Target, a DUF2188 domain-containing protein from Cupriavidus (possibly a single domain of it): MQSRIIRVLPAEHGWTLEFSGLDIKPQRFPTMEAAIAAGWNVARRHQAELHIHRLDGDVHLRSPFGDKQQKPEQ

Starting antibody Fv: VH: EVQLQESGPSLVKPSQTLSLTCSVTGDSITYELWSWIRKFPGNKLEYMGYIRSGGVTYYHPSLKSRISITRDTSKNQYYLQLNSVTTEDTATYYCARGGYQYWGQGTSVTVSS VL: DIVLTQSPATLSVTPGDSVSLSCRASQSVGKYLHWYQQKSHESPRLLIKYTSESLSGIPSRFSGSGSGTDFTLSINSVETEDFGMYFCQQVNSLPLTFGGGTKLEIK

Predicted structure:
């Protein structure tokens, strides 16, 4: 039904993590790399999908489950 | 398939508010990132800002005091408001979907007395 | 703001020539650079994303290379439909910024 999704999102002065389907408050980071690293750790813990939103609006998806785990690249 | 189209006035007087609409078909504006870009005379492009999922906005710092980007997801439209315009705001205005593969045709706006 | 400087401002060529367009950034943008074509009275058309990634529907004669601060768009064997403006755009840092453009025109 509701998927667990962790979103890395650009903000005016840095990056945020937002959590869908998880009871976790949004978190703020100074860089995309820091937000991705933290988001990936949470995604693995909660078997959630990581959605990385680029500044241009492109979205890269990473999943920590299935046959082959995909660690996000930067 | 995905199509964007700008609409609004072609002439605006100085000190007034420029209001433009971007109408989107073939995709829902509820998700993704939706931008406004303008091209000045002389082929200079300026990224103005965006509205994205959750209604979160970003504005170019030089415009922050007078720009507003809003949306109406039930109409599948998003909007640009630019307050207190001057002749330096004369440009062709484009709306574009994030990833920038899909753009509107552009609408020419002249700011003149 | 990251400034992108495109050169040359104008490039005059004969169809069939191969050309290179330069984009130089005032600070490193990694691979986060896009190239656009814009013909008269048209909207920009994305040619290359992230320095060198091709897109469906874009002729293979367009290719991109570079990294950091120096980027190149190459057009192998220019065709008549290729004349127009070319812009680079950095997507590394907000605000997103564009270069001033290179006009590709018939000699």

Antibody residues are labelled HC (heavy chain) or LC (light chain), and numbering is sequential along each chain shown. All structures were computed, and each change in binding reflects how a structure prediction model rated that variant's interface, not a measurement.

The site centered on a target loop containing Leu55 and Asp56, flanked by the strand residues Arg54, Gly57 and Asp58. In the starting model, target Asp56 formed hydrogen bonds with LC His34 and LC Tyr50, shared a backbone hydrogen bond with HC Gly99, and lay against HC Tyr100 and LC Val91. Target Asp58 was held by LC Lys49 and LC Tyr50. Around this center, LC Tyr32 met target Arg54, LC Leu94 met target Leu55, and HC Leu33 met target Gly57. Farther out, HC Arg52 rested on target Leu9, and HC Lys64 formed a salt bridge with target Glu12.

Step 1 combined HC R52G, G98V and Y100F, and the variant ranked worse than the starting design. It could not be placed reliably on the target, so its contacts were unknown. Glycine removed the CDR-H2 side chain that had covered target Leu9, while valine added bulk in CDR-H3 close to target Asp56 and Gly57. Either could have been costly, but the three substitutions were not separated. The starting design remained the incumbent, the best design so far and the basis for the next step.

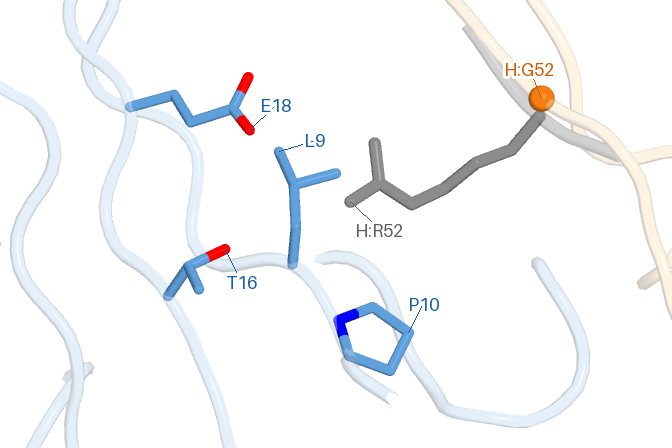
HC R52G is overlaid on the earlier design's pose near target Leu9, Pro10, Thr16 and Glu18, with the old side chain in gray, the new residue in orange and target residues in blue. Only one of the repeated predictions is pictured each time, with dashes for its possible hydrogen bonds; a bond that most other predictions lack is treated as absent in the text.

In step 2, HC Y58F with LC N92D was computed to be unfavorable. HC Tyr58 in CDR-H2 had made no consistent contact, and LC Asn92 in CDR-L3 had only grazed target Leu55. The variant had no dependable binding geometry, and those sparse contacts did not explain the result, although an added negative charge may have suited this acidic site poorly.

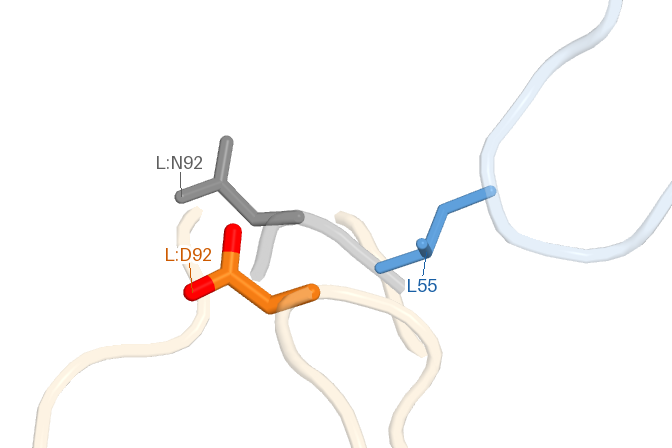
LC N92D is shown beside target Leu55.

Step 3 introduced LC Y32W and L96F, a pair that was predicted to be advantageous and was carried forward. In CDR-L3, leucine had scarcely reached target Leu55 and Asp56, whereas phenylalanine packed against both. In CDR-L1, tryptophan gave up the tyrosine's hydrogen bond to target Arg54 and found no stable partner. LC Tyr50 gained packing against target Arg54 and Asp56 but lost its hydrogen bond to Asp58, and LC Leu94 lost contact with target Leu55. Fuller coverage of the loop by the phenyl ring was a plausible source of the gain, though neither substitution was tested alone.

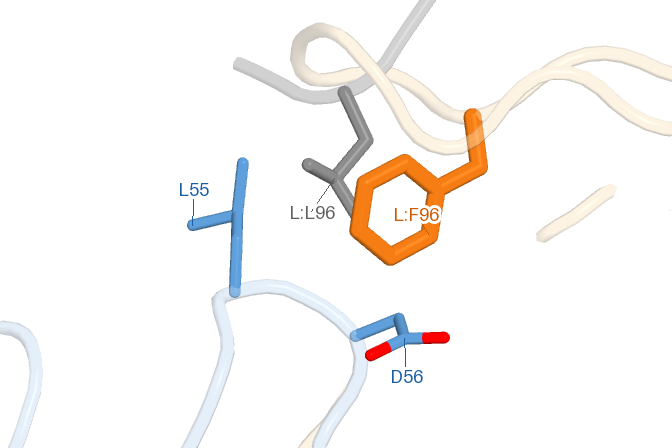
LC L96F is shown with target Leu55 and Asp56.

The step 4 variant, carrying HC Y100Q and LC F96Y, was expected to be a much weaker binder than the incumbent. Both original rings had lain against target Asp56, and LC Phe96 also against target Leu55. No credible complex emerged for the variant. Glutamine removed one aromatic surface, and tyrosine may have pushed a hydroxyl into a closely packed space with no partner for it.

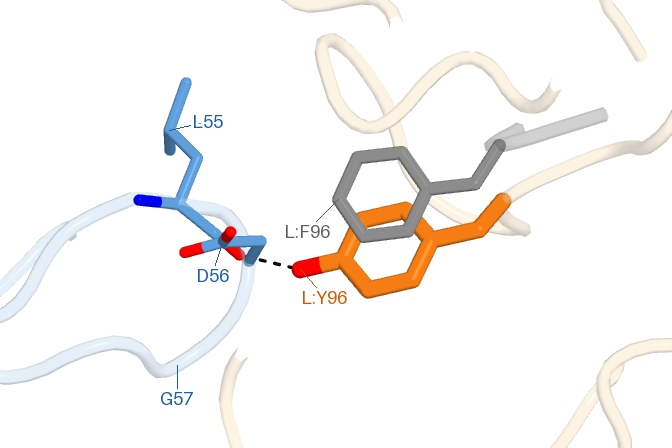
LC F96Y is shown near target Leu55, Asp56 and Gly57.

Step 5 made the single substitution HC G54R, which ranked better and gave a new incumbent. Glycine at this CDR-H2 position had no persistent contact. Arginine lay against target Glu18 and formed a salt bridge with it, extending the interface across the target's strands. The new charge pair probably accounted for the gain, which came despite LC Lys31 moving close to the similarly charged target Arg54.

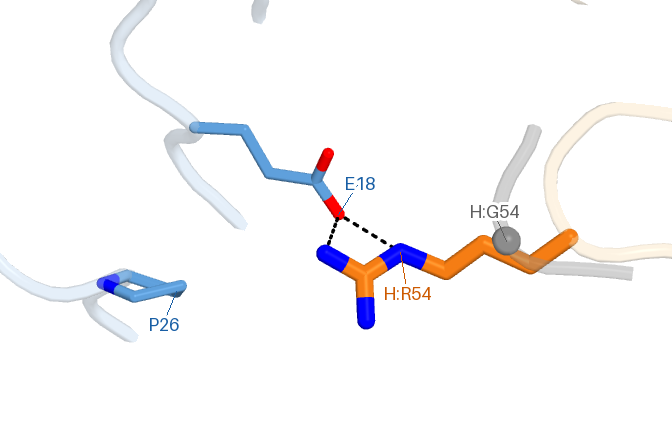
HC G54R is shown with target Glu18 and Pro26.

In step 6, HC E32D, R54K and Y100F were together computed to be favorable, and all three were retained. Lysine kept the salt bridge to target Glu18, and phenylalanine kept the packing against target Asp56, suggesting that the tyrosine hydroxyl was dispensable. The shorter aspartate in CDR-H1 lost marginal contacts with target Gly57 and Val59. Elsewhere, LC Trp32 settled against target Met32 and Arg54, and LC Leu94 regained target Leu55, while packing was lost between HC Tyr31 and target Arg7 and between HC Arg52 and target Pro10. No single substitution could be credited. HC Y100F had also been part of step 1, which pointed to its two companions as the likelier problem there.

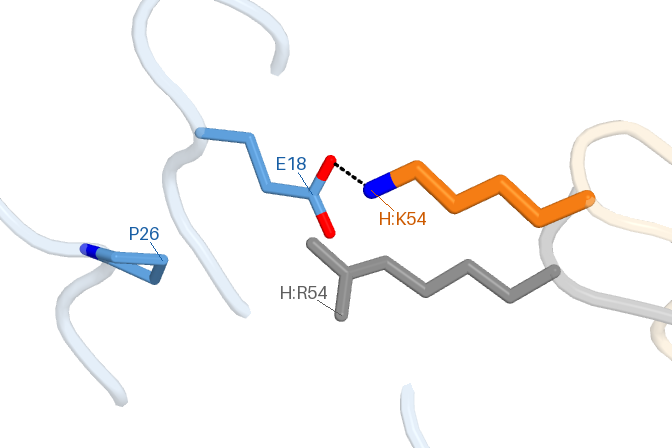
HC R54K is shown with target Glu18 and Pro26.

Step 7 paired HC L33Q with R52I, yielding an expected stronger binder that became the incumbent. In CDR-H1, glutamine preserved the leucine's contact with target Gly57 and added a hydrogen bond to the backbone of target Leu55. In CDR-H2, isoleucine exchanged the arginine's hydrogen bond to the backbone of target Pro10 for packing against Leu9 and Pro10, a nonpolar patch suited to a branched hydrocarbon. HC Tyr31 returned to target Arg7, and target Glu18 gained a hydrogen bond from HC Ser53 and packing from HC Lys54. These gains apparently outweighed the loss of contacts between LC Lys31 and the backbone of target Gln74, and between LC Trp32 and target Met32.

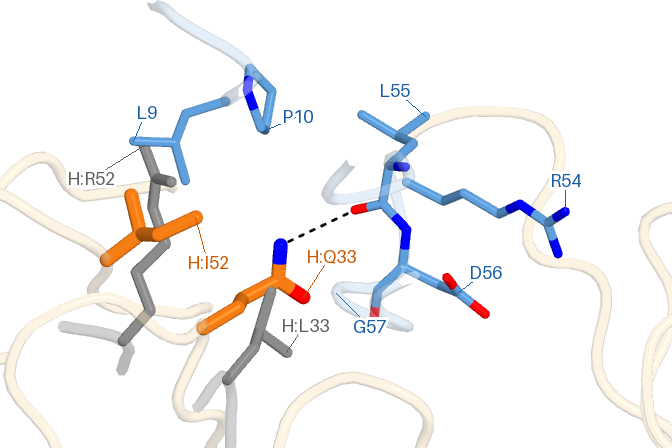
HC L33Q and R52I are shown with target Leu9, Pro10 and the segment from Arg54 to Gly57.

HC D32Y and LC Y50F, tested in step 8, were predicted to be severely damaging. HC Asp32 had only brushed target His53 and Val59. LC Tyr50 in CDR-L2, however, had packed against target Arg54, Asp56 and Asp58 and hydrogen-bonded to Asp56. The variant's placement was uncertain. Removal of the hydrogen-bonding hydroxyl was a reasonable explanation, but crowding by the new HC tyrosine could not be excluded.

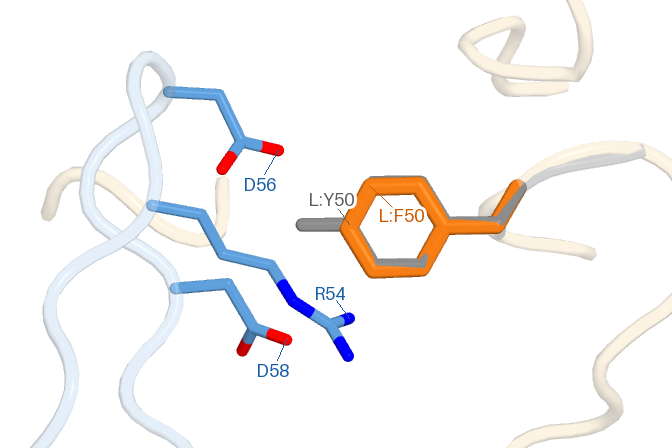
LC Y50F is overlaid on the earlier design's pose beside target Arg54, Asp56 and Asp58.

Step 9 tested LC L94S alone, and it ranked worse. The CDR-L3 leucine had packed against target Leu55, a hydrophobic contact that the small, polar serine did not maintain. The effect spread to the other chain: HC Ile52 lost target Leu9, HC Ser53 lost its hydrogen bond to target Glu18, and HC Phe100 lost target Asp56. A regained salt bridge from HC Lys54 to target Glu18 did not compensate. The leucine thus appeared to help seat the whole Fv.

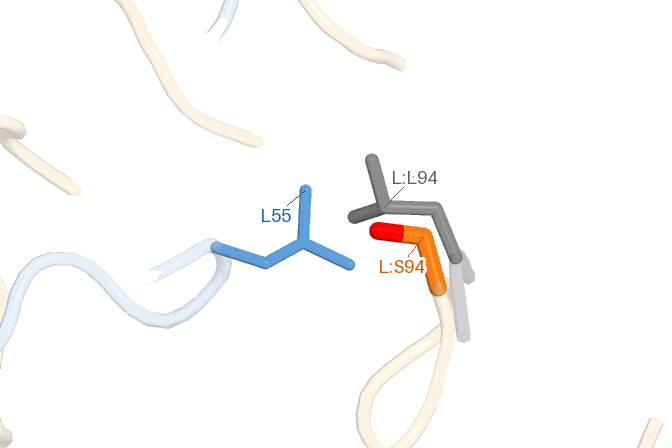
LC L94S is shown beside target Leu55.

In step 10, HC Y31I with Q33R was computed to be strongly unfavorable. HC Tyr31 in CDR-H1 had rested against target Arg7 and hydrogen-bonded to target Ser20, and isoleucine did neither. Arginine reproduced the glutamine's contacts with target Leu55 and Gly57, but HC Ile52 came away from target Leu9 and Pro10, and HC Ser53 lost its bond to target Glu18. LC Trp32 regained target Met32. The missing tyrosine, the larger charged arginine or both may have loosened the hold on the strands.

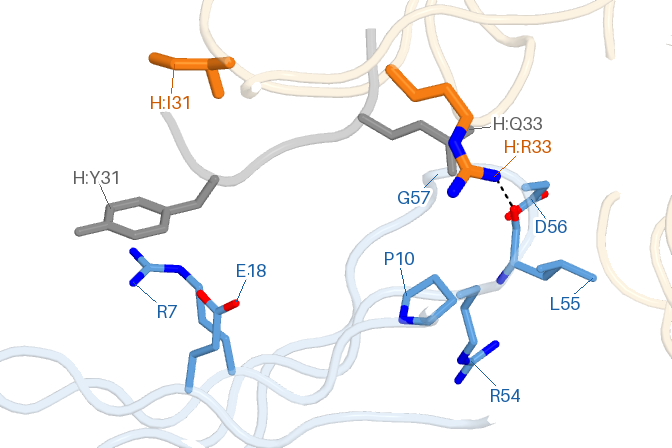
HC Y31I and Q33R are shown with target Arg7, Pro10, Glu18 and the segment from Arg54 to Gly57.

Step 11 combined LC K49P and L94A and ranked far worse than the incumbent. No reliable bound arrangement was obtained. Proline removed the framework lysine's salt bridge to target Asp58 and may have distorted the backbone leading into CDR-L2. Alanine, like serine in step 9, was probably too short to cover target Leu55.

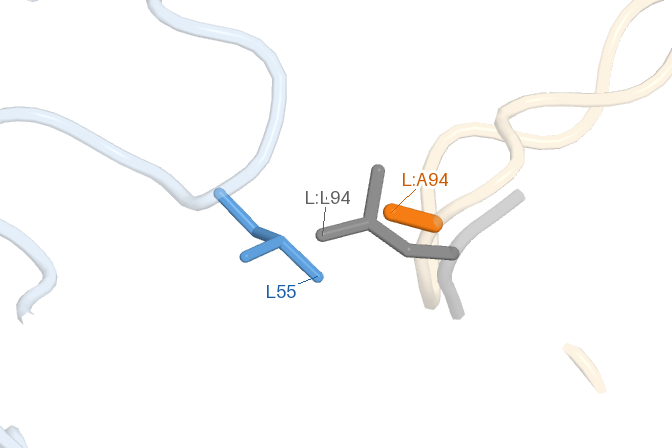
LC L94A is overlaid on the earlier design's pose next to target Leu55.

With HC Y31F and I52Y, the step 12 variant was expected to be a weaker binder. Phenylalanine held neither of the tyrosine's contacts with target Arg7 and Ser20, suggesting that the hydroxyl helped position the ring. Tyrosine at HC position 52 only skimmed target Leu9, where isoleucine had fitted against both Leu9 and Pro10. Target Glu18 also lost its hydrogen bond from HC Ser53 and its packing with HC Lys54.

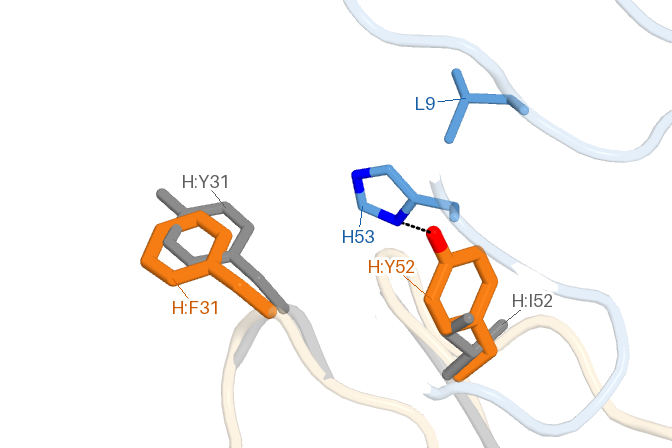
HC Y31F and I52Y are shown near target Leu9 and His53, with the earlier binder overlaid on the new pose.

Step 13 introduced HC F100L and LC V91I, which were predicted to be highly damaging. Both original residues had packed against target Asp56. Isoleucine in CDR-L3 kept that contact, whereas leucine in CDR-H3 hardly reached it. Together with step 4, this suggested a need for an aromatic ring at HC position 100, although the extra bulk at LC position 91 may have contributed.

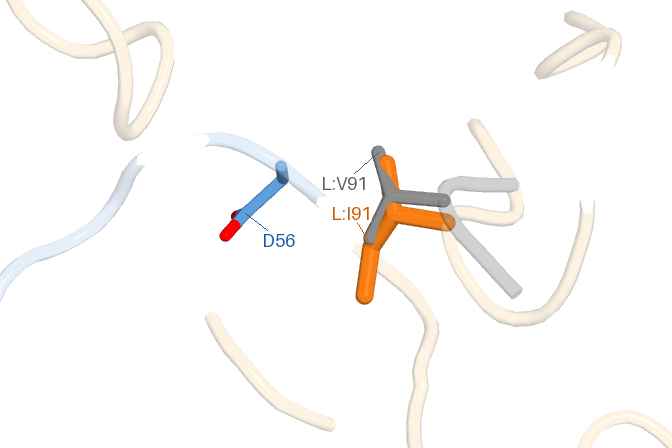
LC V91I is shown beside target Asp56.

In step 14, the combination of HC Y31L, HC G99R and LC N92H ranked far worse. The model gave no trustworthy orientation for this variant. Leucine lacked the tyrosine's means of hydrogen bonding to target Ser20, and arginine added a large side chain where glycine had bonded backbone to backbone with target Asp56. LC Asn92 had been only marginally in touch with target Leu55, leaving the histidine's role unclear.

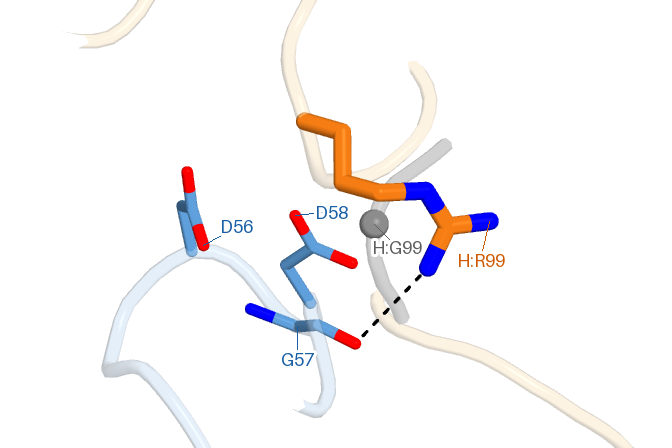
HC G99R is shown with target Asp56, Gly57 and Asp58.

Step 15 joined HC F100V to LC Y50W, a pairing computed to be very unfavorable. Both positions had bordered target Asp56, and the variant's own contacts could not be established. Valine removed an aromatic face, while tryptophan replaced a hydrogen-bonding phenol with a larger ring system. As in step 8, the result was consistent with a specific need for tyrosine at LC position 50, without isolating it.

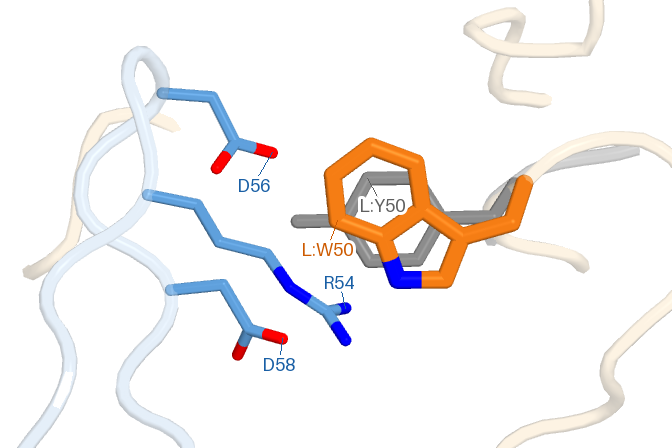
LC Y50W is overlaid on the earlier design's pose beside target Arg54, Asp56 and Asp58.

HC G98T and G99S, in step 16, gave a variant expected to be a far weaker binder. HC Gly98 had lightly touched target Asp56, Gly57 and Asp58, and HC Gly99 had supplied the backbone hydrogen bond to Asp56. The variant adopted no well-defined position. Glycine permits close approach and unusual backbone angles, so even small side chains may have disturbed this part of CDR-H3.

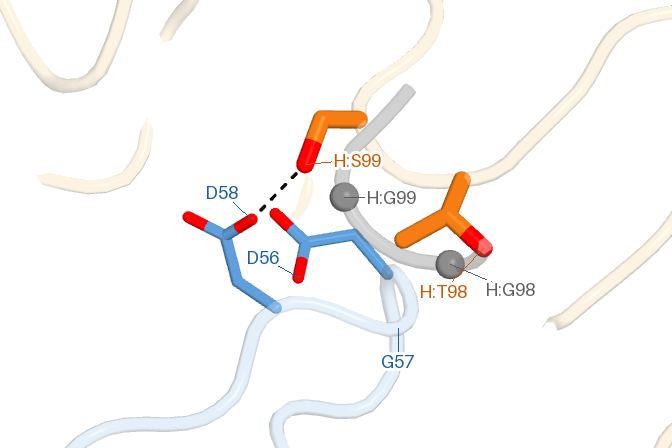
HC G98T and G99S are shown with target Asp56, Gly57 and Asp58.

Step 17 tested HC S53G with G99K, and the pair was predicted to be severely damaging. Glycine lost the serine's hydrogen bond to target Glu18. Lysine kept the backbone bond to target Asp56 and added packing against Gly57 and Asp58, but the Fv shifted on the target. HC Gln33 gained a hydrogen bond to the backbone of target Gly57, and HC Tyr50 engaged target Pro10 as HC Ile52 left it. Target Asp56 lost both its packing with HC Phe100 and its hydrogen bond with LC His34. The new contacts seemed a poor exchange for those around this aspartate.

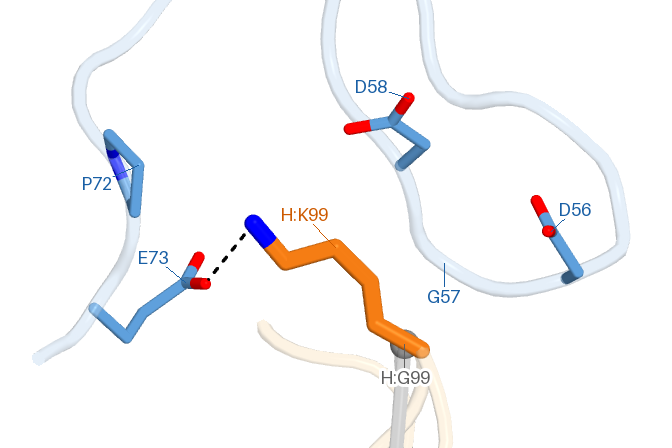
HC G99K is shown with target Asp56, Gly57, Asp58, Pro72 and Glu73.

In step 18, HC S53M was predicted to be tolerated, ranking about level with the incumbent. Methionine replaced the serine's hydrogen bond to target Glu18 with packing against target Leu9 and Glu18, and HC Lys54 recovered its salt bridge to that glutamate. The changes appeared to offset one another, and serine was kept.

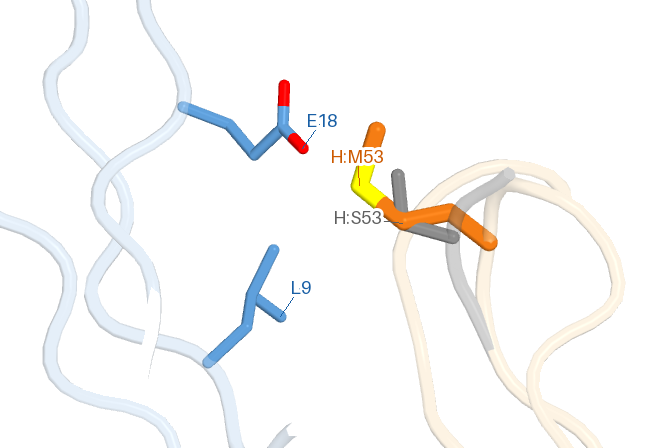
HC S53M is shown with target Leu9 and Glu18.

The best design overall was the incumbent established in step 7. It carried HC E32D, L33Q, R52I, G54K and Y100F together with LC Y32W and L96F. It ranked far better than the starting design, and its interface was predicted with moderate confidence.

Final Fv: VH: EVQLQESGPSLVKPSQTLSLTCSVTGDSITYDQWSWIRKFPGNKLEYMGYIISKGVTYYHPSLKSRISITRDTSKNQYYLQLNSVTTEDTATYYCARGGFQYWGQGTSVTVSS VL: DIVLTQSPATLSVTPGDSVSLSCRASQSVGKWLHWYQQKSHESPRLLIKYTSESLSGIPSRFSGSGSGTDFTLSINSVETEDFGMYFCQQVNSLPFTFGGGTKLEIK

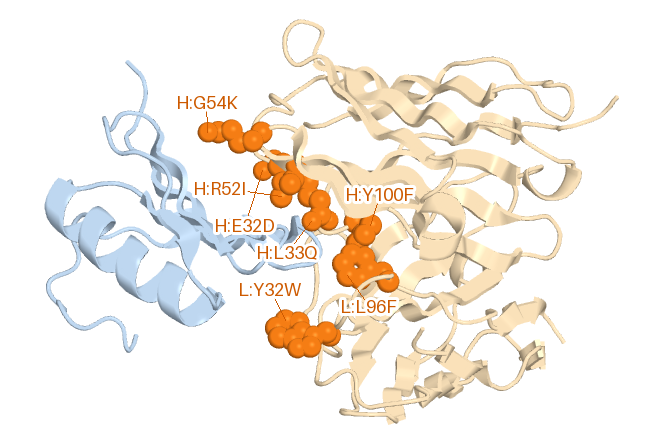
The whole final complex is shown with the target in pale blue, the binder in pale orange and the side chains that differ from the start as orange spheres.

The predictions favored a binder that enclosed target Asp56 with both packing and hydrogen bonds. The packing came from aromatic rings at HC position 100 and LC position 96, supported by LC Val91, and the hydrogen bonds came from LC His34, LC Tyr50 and the backbone of HC Gly99. On the flanks, the preferred design offered target Leu55 a hydrophobic partner in LC Leu94 and a hydrogen bond to its backbone from HC Gln33. It also paired LC Lys49 with target Asp58 and laid LC Trp32 against target Arg54. Across the strands, the predictions favored a basic side chain at HC position 54 near target Glu18, a compact hydrophobic one at HC position 52 against target Leu9 and Pro10, and tyrosine at HC position 31 for target Arg7 and Ser20. HC position 53 accepted either serine or methionine.

The predictions disfavored shortening LC Leu94. They also disfavored variants that added side chains at HC Gly98 or Gly99, removed the ring at HC position 100, or replaced HC Tyr31, LC Lys49, LC Tyr50 or LC Phe96, although these cautions rested on combined substitutions and were less certain for any one position.